Target, a jacalin-type lectin domain-containing protein from the grass family: MSMKVTKFGPWGGAGGDYRDVQVAPYRLVRLTIRSGDTVDGISFTYIGIDGLVYHMGHWGSDGGVPHEIHLGLLDFVMEISGTTGMWVSGISNVLRSLKITTLKRTYGPYGNPKAGIPFSFSVDGSDRITGFFVRAGFITDAIGVYVRHC

Starting design, a 94-residue minibinder: QIKFELNFESEEEKEEYEKAMDLTYAILEKALDSGALKDPLDSDEEGPINVALYIFFSESDLPDGYRILETDKGEKIVSDAEYEKMMAEREAAQ

Backbone model:
Amino acid sequence: MSMKVTKFGPWGGAGGDYRDVQVAPYRLVRLTIRSGDTVDGISFTYIGIDGLVYHMGHWGSDGGVPHEIHLGLLDFVMEISGTTGMWVSGISNVLRSLKITTLKRTYGPYGNPKAGIPFSFSVDGSDRITGFFVRAGFITDAIGVYVRHC
Amino acid sequence: QIKFELNFESEEEKEEYEKAMDLTYAILEKALDSGALKDPLDSDEEGPINVALYIFFSESDLPDGYRILETDKGEKIVSDAEYEKMMAEREAAQ
């Protein structure tokens, strides 16, 4: 019998600084996405595989408008999607929009979904998206996910 | 790529692990709902959040559906469902 936590992504560019969790995520509890013309930043609260509660972020900047996602006991993130592309002249590929789909509902898209090239990642069965890692500076340059398998 | 793998010796061990994780969620939500714990999303501090110390003053501080079970090795927090299952198993063994 095994439980595994794996990483997928990231989607976006190579700018910014790498930001990650130190304890693999078991369950995502809350997520804030700040957005305007891009995804300006994120923060989240999760339960680690060690049974402890962690808060990560705020990664990126305080720009944009905050959007909070609160997950109930029976709810979970099953899809992350959005767009990546150039922002203002001279800035390489960044996260331009982000949409979070849970078992219960869809959140977003946040940012500018008409800009950039689409990406999508989803899980099925007993798999769940439980946490994130990014590259971020003034905005979110790239986002990746942790997936817990059964 | 795999970042963590935990192997359980049995389905029962896996179920106990999962129940402990559900209890952690329930404790966190009770602490947030009561206002005893500030919403971490409003904090500029990153890192671990100690929710365990908030709850352990009395049984009435536990989330609904949980209780304290006295054992020969001390007190244990169990769900009401776990308690009923344990009692039924003890009766069946008579």

The binder's first strand pairs with the target's N-terminal strand. Its first helix lies across target Tyr26, Arg27, Val29 and Ile47, and a later loop follows target residues Val53 to Gly57. All structures and outcomes here are computed predictions, and none has been measured. Each mutant is compared with the parent sequence, the best design up to that point.

Do N7V and D39N together impair binding to the target?

Result: No, they are predicted to improve it. In the binder's second helix, Asp39 forms a salt bridge with target Arg30 but sits near the negative Glu68. Neutral Asn39 hydrogen-bonds to both, which plausibly relieves repulsion. Strand position 7 only grazes the target before and after, though its contribution cannot be separated. Both edits enter the parent sequence.

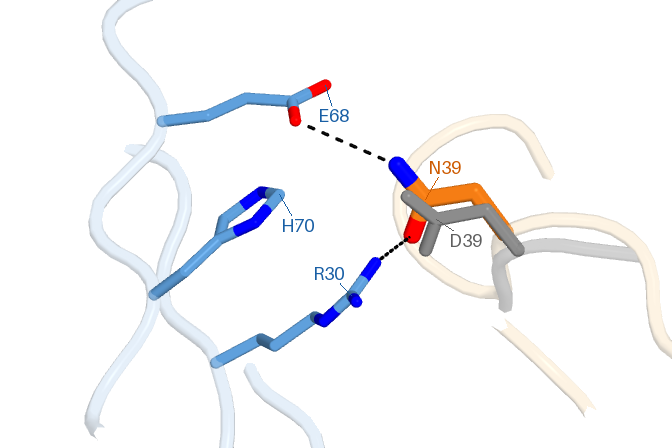
D39N beside target Arg30, Glu68 and His70, with the old side chain gray, the new one orange and target residues blue. The close-ups each come from a single predicted structure, whose polar contacts are dashed; some don't hold up in repeat predictions, and the text doesn't count them.

Evaluate D22M with E46L: better binder, worse binder, or equivalent?

Result: A far worse binder in the prediction, with no reliable placement on the target. In the parent sequence, helix residue Asp22 pairs with target Arg27, and loop residue Glu46 hydrogen-bonds to target Trp59 and the Gly57 backbone. Nonpolar replacements cannot make these bonds, a likely reason for the loss.

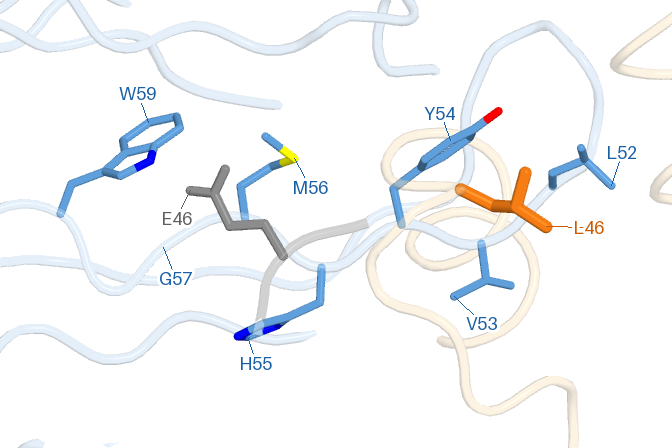
E46L overlaid on the parent pose, near target Met56, Gly57 and Trp59.

Which tag fits the V7L, M21Y mutant: better, worse or tie?

Result: Worse, by a large predicted margin, and its bound arrangement is uncertain. Met21, on the binder's first helix, rests against target Tyr26, Ile49 and Gly51, where a rigid ring may fit less well than a flexible chain. An effect of the larger leucine at strand position 7 cannot be excluded.

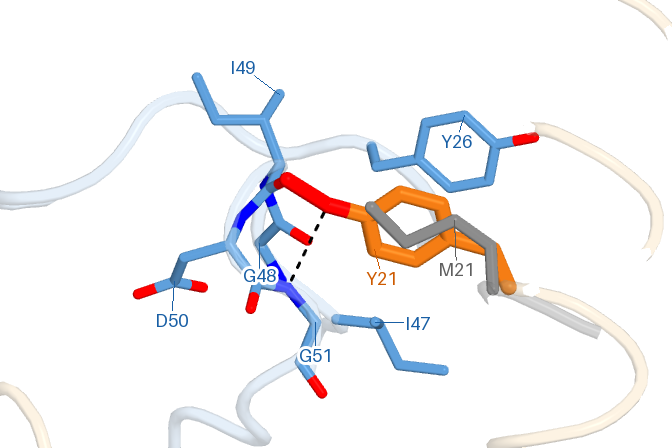
M21Y among target Tyr26, Ile47, Ile49 and Gly51.

What do K3R and E5S do to binding?

Result: They greatly weaken predicted binding. Both lie on the binder's first strand. Arg3 keeps the backbone bond to target Val5 but brings its positive charge near target Lys7. Ser5 loses the hydrogen bond to target Ser2 and most of the contact Glu5 makes with Ser2 and Lys4. Repulsion, lost contact or both may be responsible.

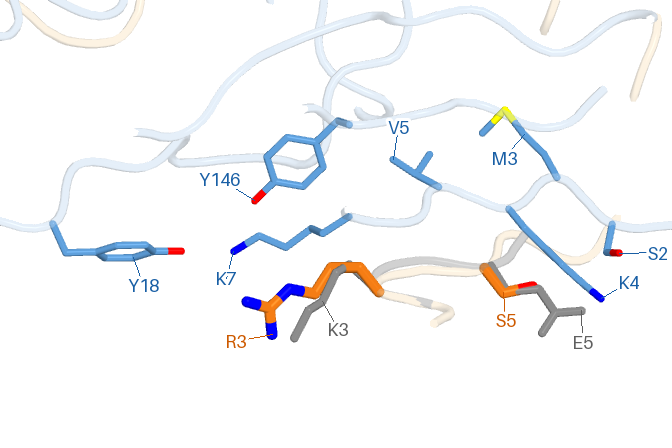
K3R and E5S beside target Ser2, Lys4, Val5 and Lys7.

Would the Y17I, L28K mutant bind more weakly than the parent sequence, or more strongly?

Result: Much more weakly, the prediction suggests, and no dependable complex emerges. On the binder's first helix, Tyr17 touches target Met3 and Tyr26 and hydrogen-bonds to the backbone of target Ile49, while Leu28 covers target Val29 and Val53. Removing the tyrosine and putting a charge on that nonpolar patch could each be costly.

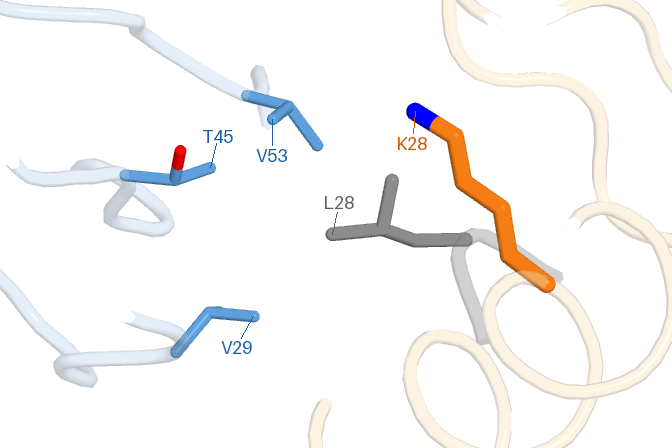
L28K facing target Val29, Thr45 and Val53.

Do Y17F and G47S impair binding?

Result: Yes, predicted binding is severely impaired, leaving the binder's position unresolved. Phe17 lacks the hydroxyl that reaches the backbone of target Ile49. Binder loop residue Gly47 makes a backbone bond with target His55, and serine may disfavor the shape this requires. Either edit could account for the result.

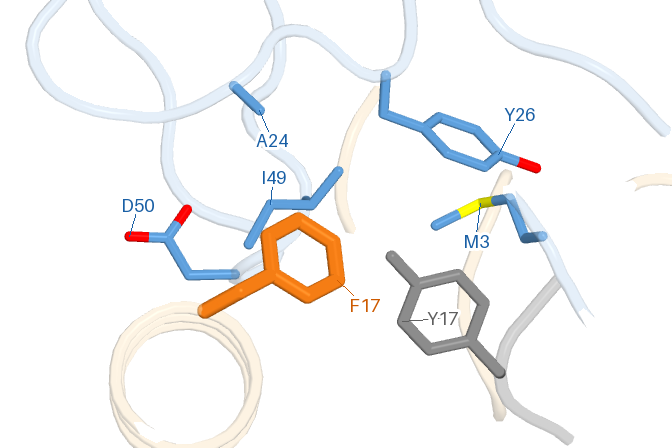
Y17F overlaid on the parent pose, near target Met3, Tyr26 and Ile49.

Evaluate K14M with E46H: better binder, worse binder, or equivalent?

Result: A much worse binder, as modelled. Binder helix position 14 touches target Met1 with either side chain. His46, however, gives up the glutamate's bonds to target Gly57 and Trp59 and merely brushes His58. Binder Gly47 also loses its bond to target His55, so a loosened loop seems the likelier cause.

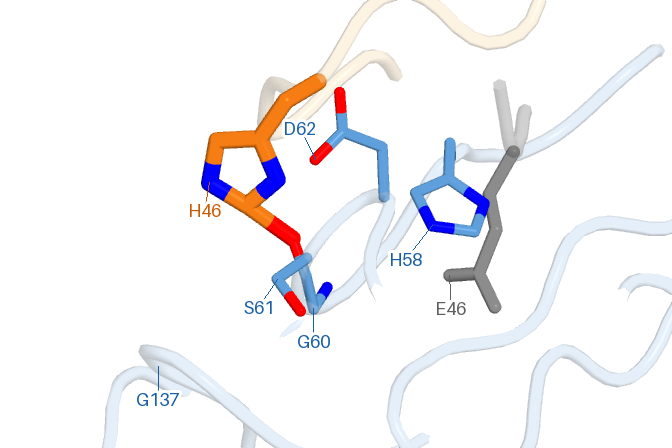
E46H near target His58, Gly60 and Asp62, with the old binder overlaid on the new pose.

Is the T24I, D42Y mutant better, worse or a tie?

Result: Worse, according to the prediction. On the first helix, Ile24 keeps contact with target Ile47 and adds Gly51. On the second, Tyr42 replaces a like-charge approach to target Glu68 with a hydrogen bond. These apparent gains do not explain the outcome. Losses elsewhere may matter: binder Phe4 leaves target Met3 and Ile49, and binder Asn39 loses its bond to target Arg30.

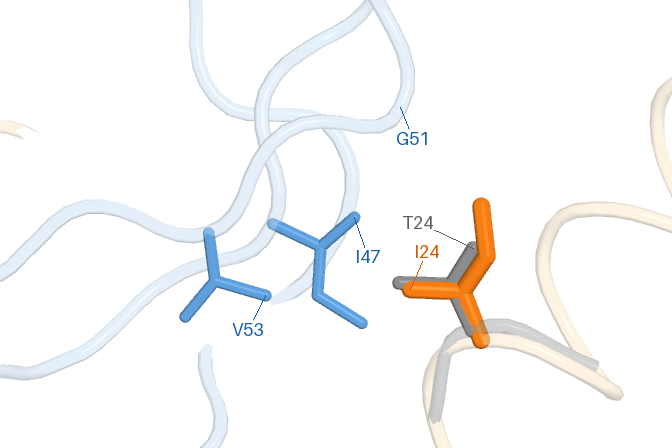
T24I beside target Ile47, Gly51 and Val53.

What do I2V and F4V do to binding?

Result: Nothing notable; predicted binding holds steady. Near the binder's N-terminus, Val2 still touches target Thr6 but loses Lys4. Strand residue Val4 covers less surface than phenylalanine, yet keeps the backbone bond to target Val5 and contact with target Ala24 and Ile49. Binder Leu6 and Phe8 gain contacts that may compensate. Neither edit is kept.

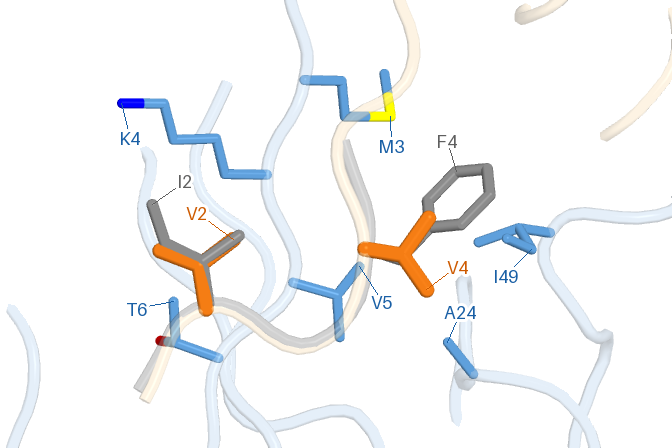
I2V and F4V near target Val5, Thr6, Ala24 and Ile49.

Would the F8V, S10G mutant bind more weakly or more strongly?

Result: It is expected to bind far more weakly, with no trustworthy bound structure. Binder strand residue Phe8 lies against target Met1 and bonds to its backbone, while loop residue Ser10 hardly reaches it. Valine offers less packing surface, and glycine may loosen the turn into the first helix.

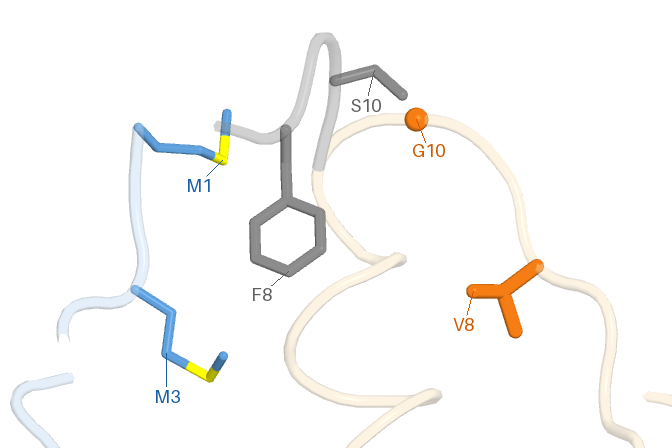
F8V and S10G overlaid on the parent pose, beside target Met1 and Met3.

Do S10A and L28E impair binding?

Result: Yes, predicted binding falls sharply, and the mutant cannot be placed with confidence. Binder Ser10 has little target contact to lose, whereas Glu28 would put a charge against target Val29 and Val53. Together with L28K, this suggests that the patch needs a nonpolar partner, although neither edit is tested alone.

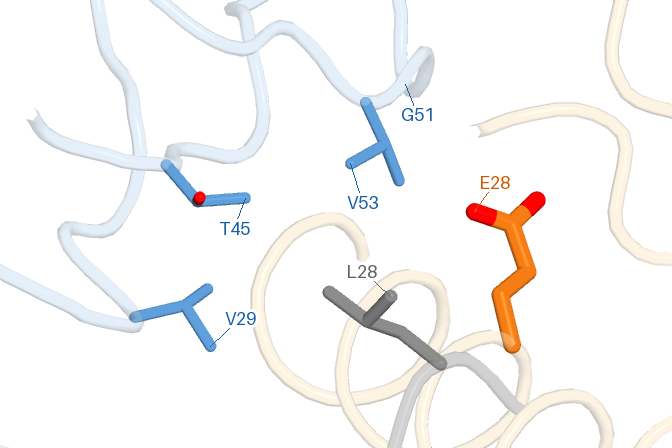
L28E overlaid on the parent pose, facing target Val29, Thr45 and Val53.

Evaluate P40V with I49L: better binder, worse binder, or equivalent?

Result: A far better binder, by prediction. In the second helix, Val40 gives up proline's contacts with target His55, and binder Leu41 now lies against that histidine. Loop residue Leu49 keeps isoleucine's backbone bond to target Val53 and its packing with Val53 and His55. Binder Asp33 replaces Glu29 as the salt-bridge partner of target Arg30. A better local fit is possible, but the contacts do not explain so large a gain. Both edits join the parent sequence.

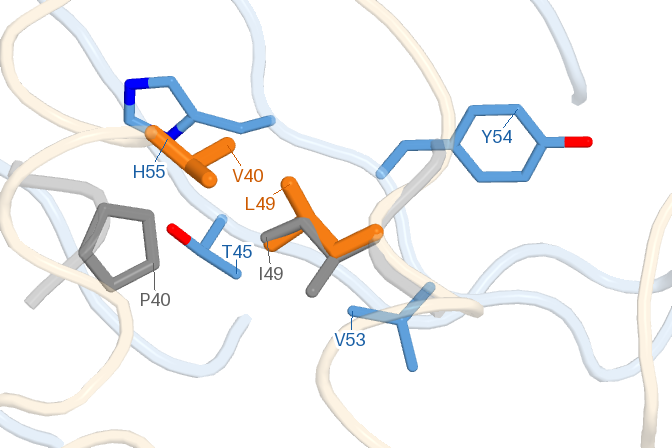
P40V and I49L near target Val53, Tyr54 and His55.

Which tag fits the L6F, N50L mutant: better, worse or tie?

Result: Worse, with a large predicted loss and no well-defined complex. Binder Leu6 pairs through its backbone with target Met3, and a bulkier ring may disturb that strand. Asn50, in the binder's third helix, touches target Leu52, and its polar group might also support the local fold.

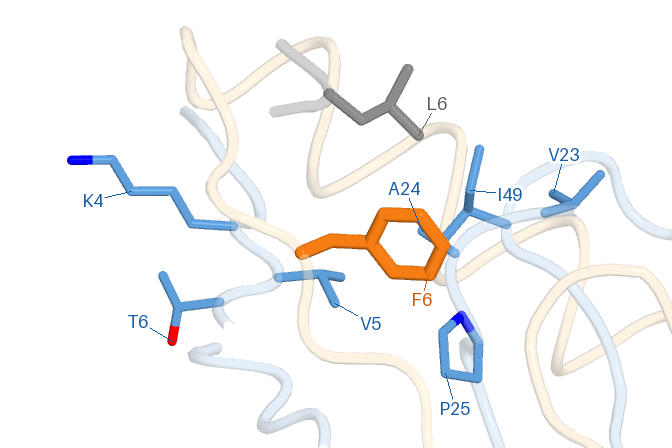
L6F overlaid on the parent pose, near target Val5, Ala24 and Ile49.

What do K3N and L49I do to binding?

Result: They weaken modelled binding. Strand residue Asn3 makes firmer contact with target Thr6, and binder Ile49 keeps leucine's partners. However, binder Asn50 loses target Leu52, and binder Val51 replaces Leu53 against target Val53. The two swaps at position 49 both point to leucine fitting better, though each comes with another edit.

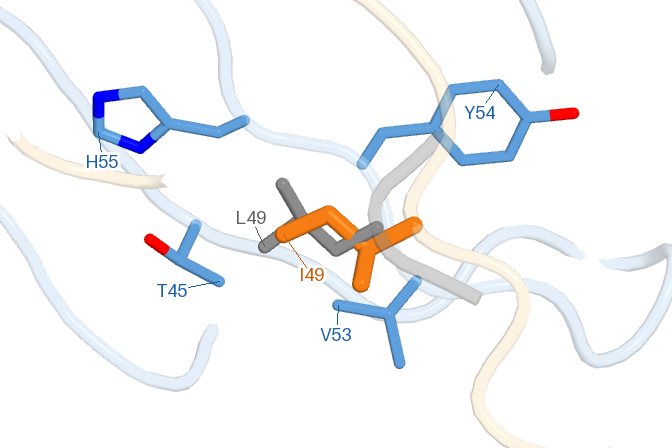
L49I beside target Thr45, Val53 and His55.

Would the K30R, E46D mutant bind more weakly or more strongly?

Result: Probably neither; predicted binding is roughly equal. Binder helix position 30 makes no lasting target contact in either form. Asp46 preserves the hydrogen bonds to target Gly57 and Trp59 and adds a salt bridge with target Arg19, without a net gain. Set beside the leucine and histidine mutants, this suggests that either acidic residue suits the loop. The parent sequence stays unchanged.

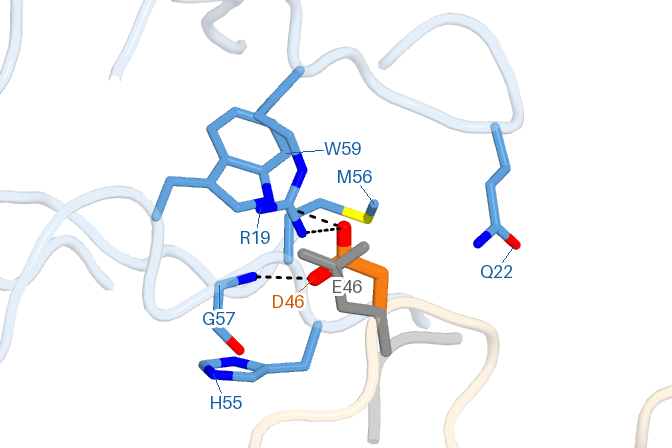
E46D among target Arg19, Gln22, Gly57 and Trp59.

The best design overall carries N7V, D39N, P40V and I49L, and is predicted to bind far better than the start: QIKFELVFESEEEKEEYEKAMDLTYAILEKALDSGALKNVLDSDEEGPLNVALYIFFSESDLPDGYRILETDKGEKIVSDAEYEKMMAEREAAQ

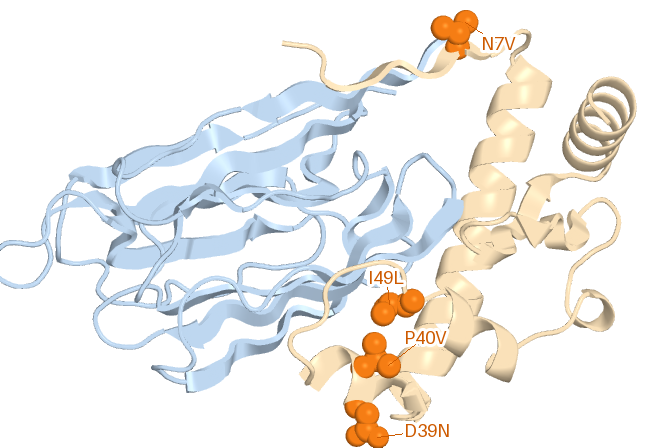
The final complex, with the target pale blue, the binder pale orange and side chains that differ from the start as orange spheres.

Against this target, the predictions favor a binder strand whose positions 4, 6 and 8 pair with the backbone of target Val5, Met3 and Met1. Binder position 4 tolerates valine, while Glu5, Leu6 and Phe8 are best retained. On the first helix, they favor Tyr17 and Tyr25 for packing and hydrogen bonding, flexible Met21, acidic Asp22 opposite target Arg27, and nonpolar Leu28 over the target's valines. Further along the binder, they favor neutral Asn39, Val40 together with Leu49, an acidic residue at 46 and glycine at 47.

Because the edits come in pairs, the warnings for single binder positions are inferences: avoid charge at 28, aromatic rings at 6 and 21, and loss of the hydroxyl at 17 or the carboxylate at 46.